User: The target is a DUF7710 domain-containing protein from Rothia, or possibly one domain of it: MDELYIWVVQGSSASFPSAIFSSREKAVRWIEKYKISGILSKYPLDISIYDWAITQGLFKPKRDDQKTPGFIQSFSTVHIEDSQYVDGVEEG

The starting design is an 89-residue minibinder: SQKLKIMLIAKIIEIIGILLANRNETARKNYEDFIKEVNETDDEKELIEILVNYEAVATALVLPDPNVTEQDLEDIRLKKKVAKELLKQ

Where do they meet?

Advisor: Mostly on target loops. Binder helix 2 faces the target's charged Lys62, Arg63 and Asp65. Helix 3 covers its Phe59, Phe71 and Phe75, and helix 4 lies along its stretch from Ser76 to Gln84. Every effect here comes from comparing predicted complexes, so structures and outcomes alike are computed rather than measured. Each mutant is made from the current lead, initially the starting design, and compared with it.

User: Binder Lys81 hydrogen-bonds to target Gln84. How would you categorise K81P?

Advisor: Affinity-reducing, by prediction. The mutant cannot be placed reliably on the target. Proline cannot make that bond and may also distort helix 4.

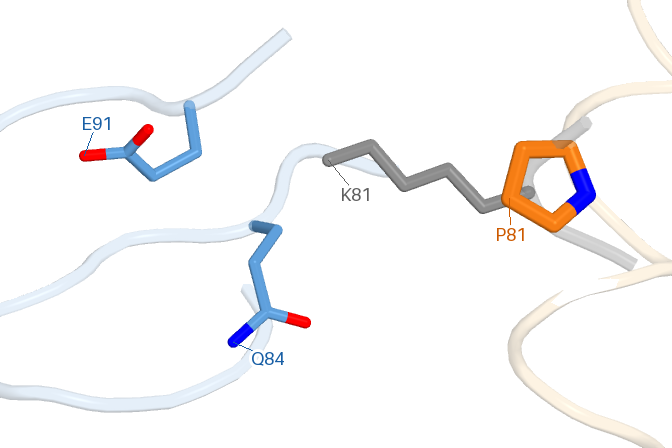
K81P near target Gln84 and Glu91, with the old side chain gray, the new one orange and target residues blue. In every panel, a dashed line is a polar contact in that particular model; the text counts only contacts that most of the models share.

User: Binder Asp33 forms a salt bridge with target Arg63. Is D33Y predicted to bind more strongly?

Advisor: No, it is predicted to bind more weakly. Its position is uncertain, but a neutral ring is probably a poor replacement for a carboxylate beside arginine.

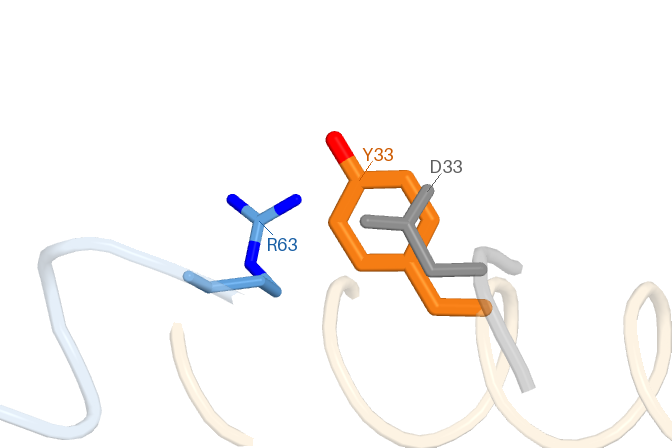
D33Y overlaid on the earlier pose, with target Arg63.

User: Binder Glu55 only grazes target Val78. Changing it along with Asp33, briefly: D33K+E55D and binding?

Advisor: The pair impairs predicted binding, and no dependable complex emerges. Lysine could repel target Arg63, though this mutant cannot separate the two substitutions.

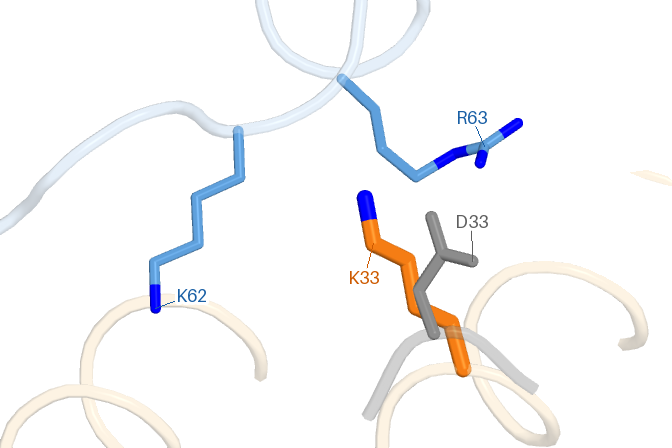
D33K overlaid on the earlier pose, with target Lys62 and Arg63.

User: Binder Lys80 hydrogen-bonds to target Ser76 and rests against Val78. Does K80L reduce binding?

Advisor: No, predicted binding holds, and the current lead stays. Leu80 makes no lasting target contact, while binder Lys88 gains a salt bridge to target Asp82, which may offset the loss.

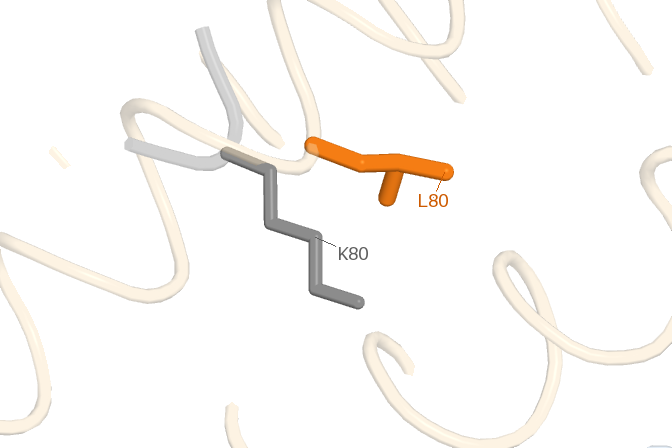
K80L with the old binder overlaid on the new pose and no target residue near enough to draw.

User: Binder Asn53 touches target Phe59 and hydrogen-bonds to the Lys60 backbone. Binder Lys84 touches target Val78, hydrogen-bonds to the Ile80 backbone and forms a salt bridge with Asp82. Is N53D+K84Q stronger or weaker than the current lead?

Advisor: Weaker, as modelled, with no clear binding arrangement. Placing a charge beside an aromatic ring and removing a salt bridge could each contribute.

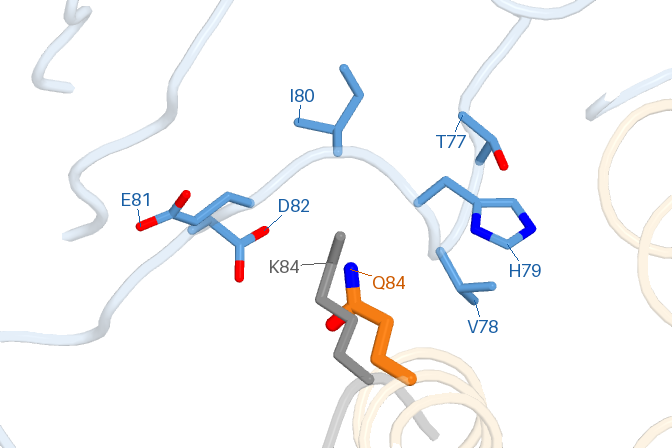
K84Q overlaid on the earlier pose, with target Thr77 through Asp82.

User: Back to binder Lys80, the partner of target Ser76 and Val78. Which category fits K80E?

Advisor: It is predicted to be affinity-reducing, and its contacts are unresolved. Since leucine is tolerated, losing lysine is unlikely to be the whole cause. The added negative charge may be unwelcome along a target stretch that includes Asp82.

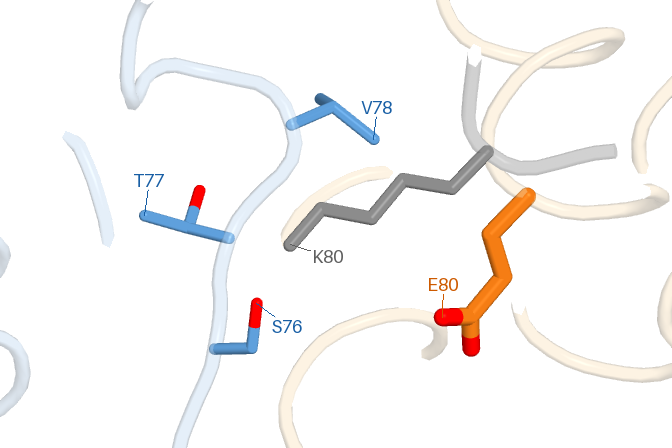
K80E overlaid on the earlier pose, with target Ser76, Thr77 and Val78.

User: Binder Thr26 rests against target Asp65, and binder Lys84 pairs with target Asp82. Should T26I+K84Y bind more strongly?

Advisor: No, weaker binding is expected. It has no trustworthy placement, but both substitutions put a more hydrophobic side chain beside a target acid, and either might be costly.

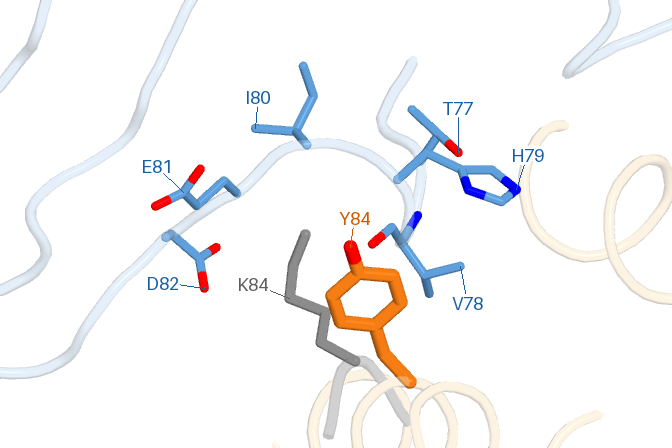
K84Y overlaid on the earlier pose, with target Thr77 through Asp82.

User: Binder Asn30 touches target Arg63 and hydrogen-bonds to Asp65 and Gln66. Binder Leu63 leans on target Ser74. In brief, what does N30R+L63A do?

Advisor: It impairs computed binding and leaves the geometry uncertain. Arginine may be too long to reproduce asparagine's hydrogen bonds, and alanine offers less packing surface. Their shares are unknown.

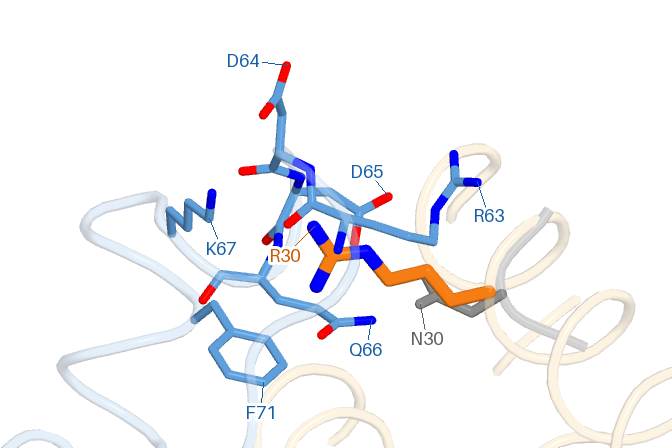
N30R overlaid on the earlier pose, with target Arg63 through Lys67 and Phe71.

User: Binder Ala60 sits against target Phe71, and binder Leu63 against target Ser74. Does A60Y+L63F reduce binding?

Advisor: Yes, the prediction is a reduction, with no settled fit. Two added rings may crowd the face of helix 3, where alanine allows a close approach.

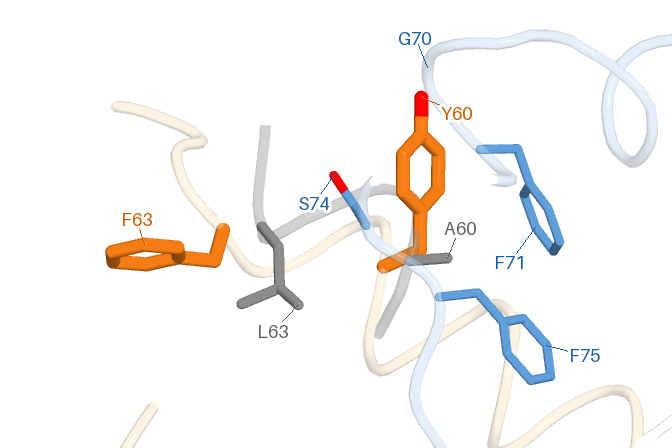
A60Y+L63F with target Gly70, Phe71, Ser74 and Phe75.

User: Binder Asn53 and Val57 both touch target Phe59, and the valine also meets target Gln66 and Phe71. Is N53Y+V57D stronger or weaker than the current lead?

Advisor: Weaker in the prediction, which gives no reliable contacts. Burying aspartate between phenylalanines is probably expensive because it must shed water, and tyrosine's bulk may add to the cost.

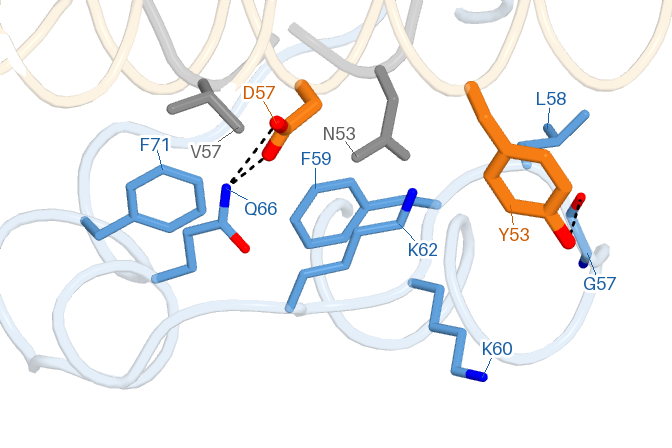
N53Y+V57D with target residues including Phe59, Lys60, Gln66 and Phe71.

User: Take binder Glu55 alone, with its glancing contact to target Val78. How does E55D classify?

Advisor: As affinity-reducing in the model, with an uncertain placement. So faint a contact does not explain this, though aspartate's poorer fit in helices might. It also means that the D33K+E55D result cannot be pinned on D33K.

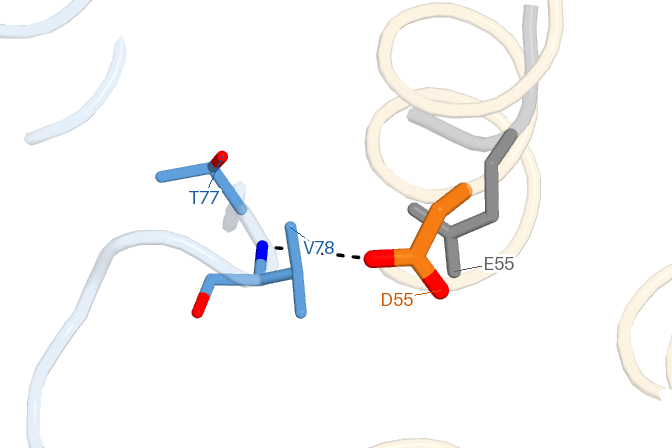
E55D with target Thr77 and Val78.

User: Binder Lys84 engages target Val78, Ile80 and Asp82. Is K84W predicted to bind more tightly?

Advisor: No, its predicted binding is weaker, and no convincing complex forms. This substitution isolates position 84 and suggests that a flexible, positive side chain suits target Asp82, consistent with the mutants carrying glutamine or tyrosine there.

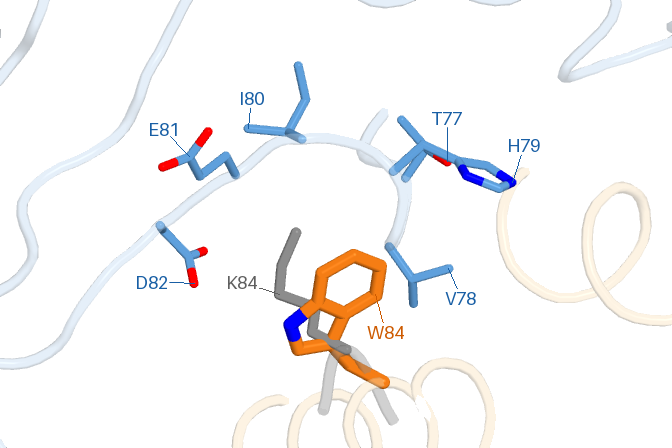
K84W overlaid on the earlier pose, with target Thr77 through Asp82.

User: Binder Leu61 brushes target Phe71, while binder Leu63 meets target Ser74. Briefly: L61F+L63N and binding?

Advisor: Modelled binding is impaired, and the new contacts cannot be read. Phenylalanine might crowd its neighbours, or asparagine might destabilise helix 3.

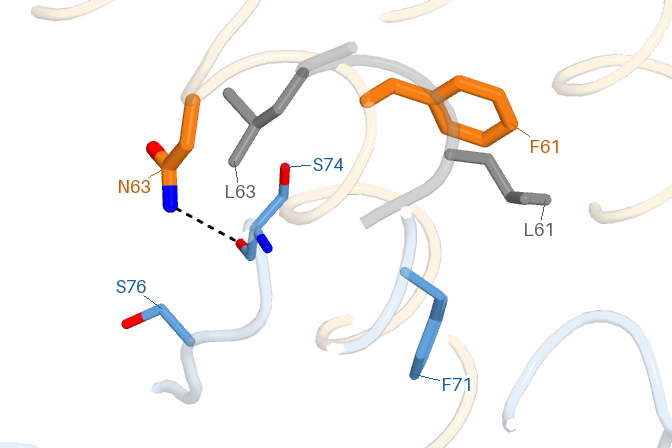
L61F+L63N with target Phe71, Ser74 and Ser76.

User: Binder Asn30 hydrogen-bonds to target Asp65 and Gln66, and binder Lys81 to target Gln84. Does N30T+K81L lower binding?

Advisor: Yes, it lowers predicted binding, leaving the docking in doubt. Threonine may not reach asparagine's partners, and leucine's side chain cannot hydrogen-bond. Either could be responsible.

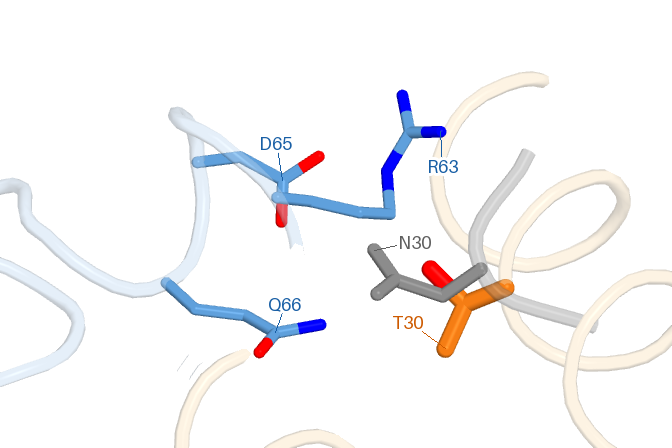
N30T overlaid on the earlier pose, with target Arg63, Asp65 and Gln66.

User: E55M+K81H changes the binder residues that skim target Val78 and bond to target Gln84. Stronger or weaker than the current lead?

Advisor: It is computed to be weaker, with no well-defined arrangement, so the starting design remains the current lead. Histidine may fall short of target Gln84, or Glu55 may matter in a way its contacts do not show.

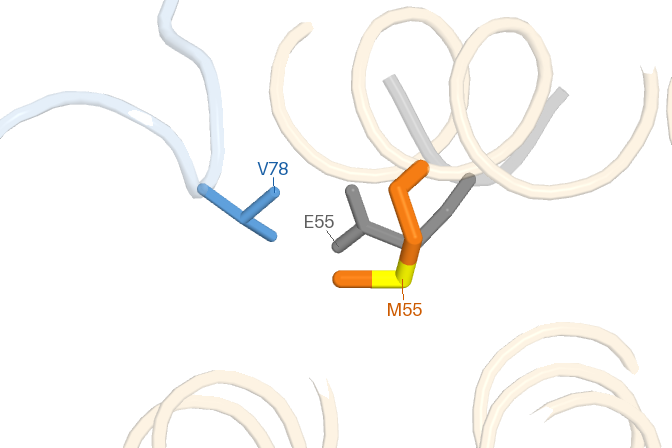
E55M with target Val78.

User: Binder Pro64 rests on target Ser74, and binder Ala83 just reaches target Val78. How would you categorise P64A+A83V?

Advisor: Affinity-enhancing by a large predicted margin, and it becomes the current lead. Val83 now nestles against target Val78. Ala64 lightly touches target Gly70 and Ser74, while binder Leu63 loses its contact with that serine. Valine plausibly fills a hydrophobic gap, and removing proline may relax helix 3, but neither can be credited alone.

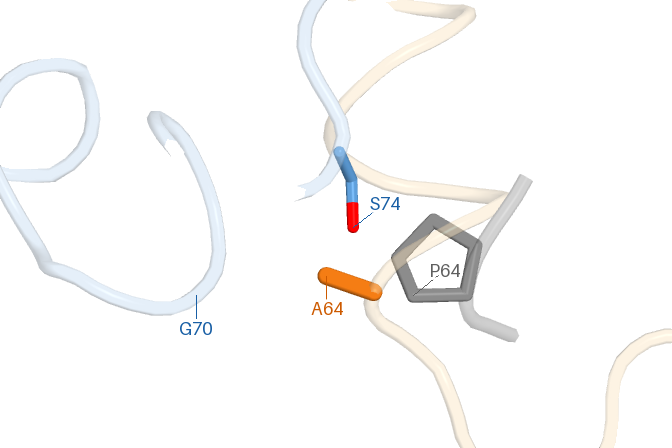
P64A with target Gly70 and Ser74.

User: Binder Gln2, in helix 1, has no consistent target contact. Is Q2R predicted to bind more strongly?

Advisor: Yes, stronger binding is predicted, so Q2R joins the current lead. Arg2 has no steady target contact either. Elsewhere, binder Lys29 comes against the like-charged target Arg63, and binder Val52 and Lys84 lose their packing with target His79 and Val78, respectively. These contacts do not explain the gain.

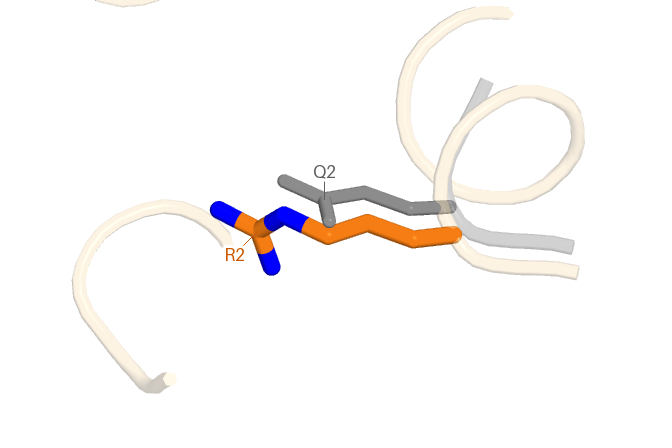
Q2R, with no target residue near enough to draw.

User: Binder Thr59 grazes target Ser76, while binder Lys80 bonds to that serine and touches target Val78. In short, T59S+K80S and binding?

Advisor: It greatly impairs predicted binding and is not kept. Ser59 has no lasting target contact, and Ser80 loses the hydrogen bond and only brushes target Val78. Binder Val83 also comes off Val78, although binder Asn30, Leu63 and Lys84 regain some packing. Given that K80L is tolerated in the starting design, lost bulk may matter more than the lost bond, but neither serine is tested alone.

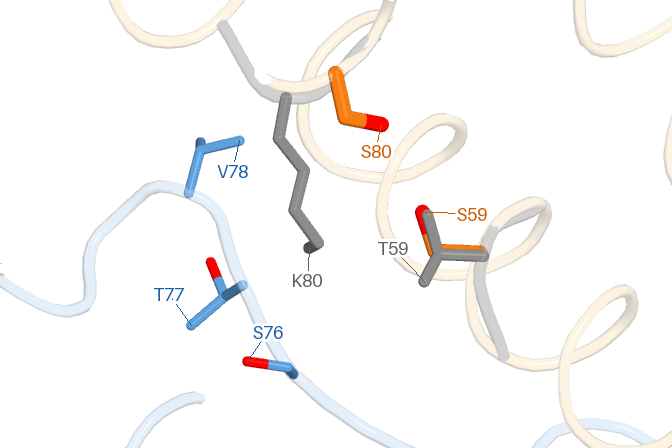
T59S+K80S with target Ser76, Thr77 and Val78.

User: Binder Lys29 lies against target Arg63, and binder Asn53 meets target Phe59 and the Lys60 backbone. Does K29E+N53H reduce binding?

Advisor: No, it increases predicted binding, and both substitutions enter the current lead. Glu29 forms a salt bridge with target Arg63. His53 gives up the backbone hydrogen bond and lies against target Phe59 and Lys62. Binder Glu55 and Lys84 gain packing with target Val78, and binder Leu61 with target Phe71, while binder Leu87 leaves target Val78 and His79. Turning repulsion into attraction is a plausible reason, though the histidine ring may contribute too.

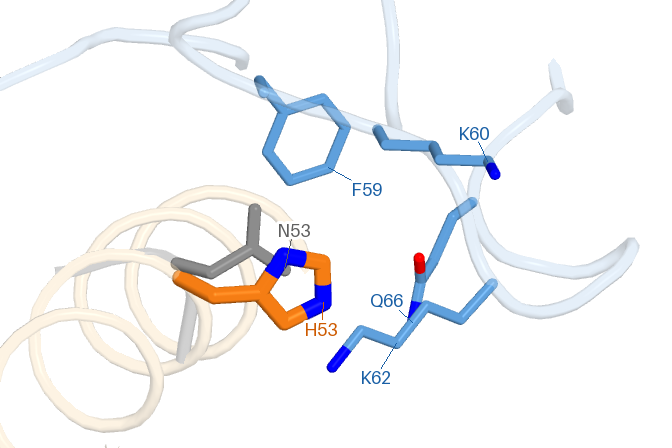
N53H with target Phe59, Lys60, Lys62 and Gln66.

User: Which design is best overall?

Advisor: The one carrying Q2R+K29E+N53H+P64A+A83V, predicted to bind far better than the start: SRKLKIMLIAKIIEIIGILLANRNETARENYEDFIKEVNETDDEKELIEILVHYEAVATALVLADPNVTEQDLEDIRLKKKVVKELLKQ

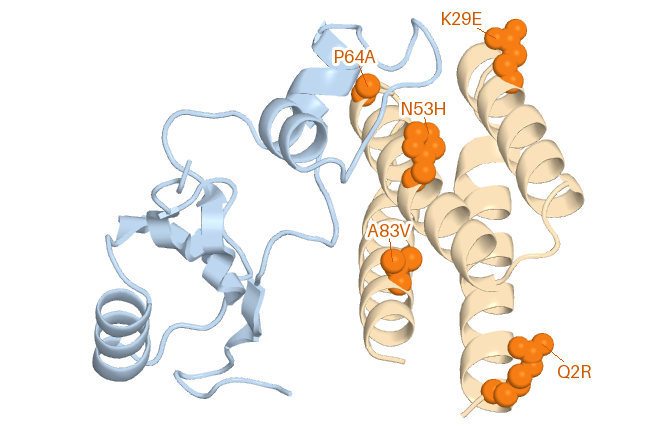
The whole final complex, with the target pale blue, the binder pale orange and side chains that differ from the start as orange spheres.

User: What does this target want from a binder?

Advisor: On binder helix 2, the predictions favor acids facing the target's basic loop residues: Glu29 and Asp33 for Arg63, and Glu37 for Lys62. Binder Asn30 adds hydrogen bonds to target Asp65 and Gln66.

On helix 3, they favor compact nonpolar residues, Ala56, Val57 and Ala60, over the target's three phenylalanines, with binder His53, Leu61 and Ala64 around them. On helix 4, they favor Val83 and a sizeable side chain such as Lys80 near target Val78, plus Lys84 to pair with target Asp82. Binder Arg2 is favored for reasons the contacts leave open.

Single substitutions in the binder argue against proline at 81, glutamate at 80, shortening Glu55, and replacing the salt bridges at 33 or 84 with aromatic rings. Paired substitutions, which are less conclusive, warn against charge or extra bulk at 57, 60 and 61, and against shrinking 59 and 80 together.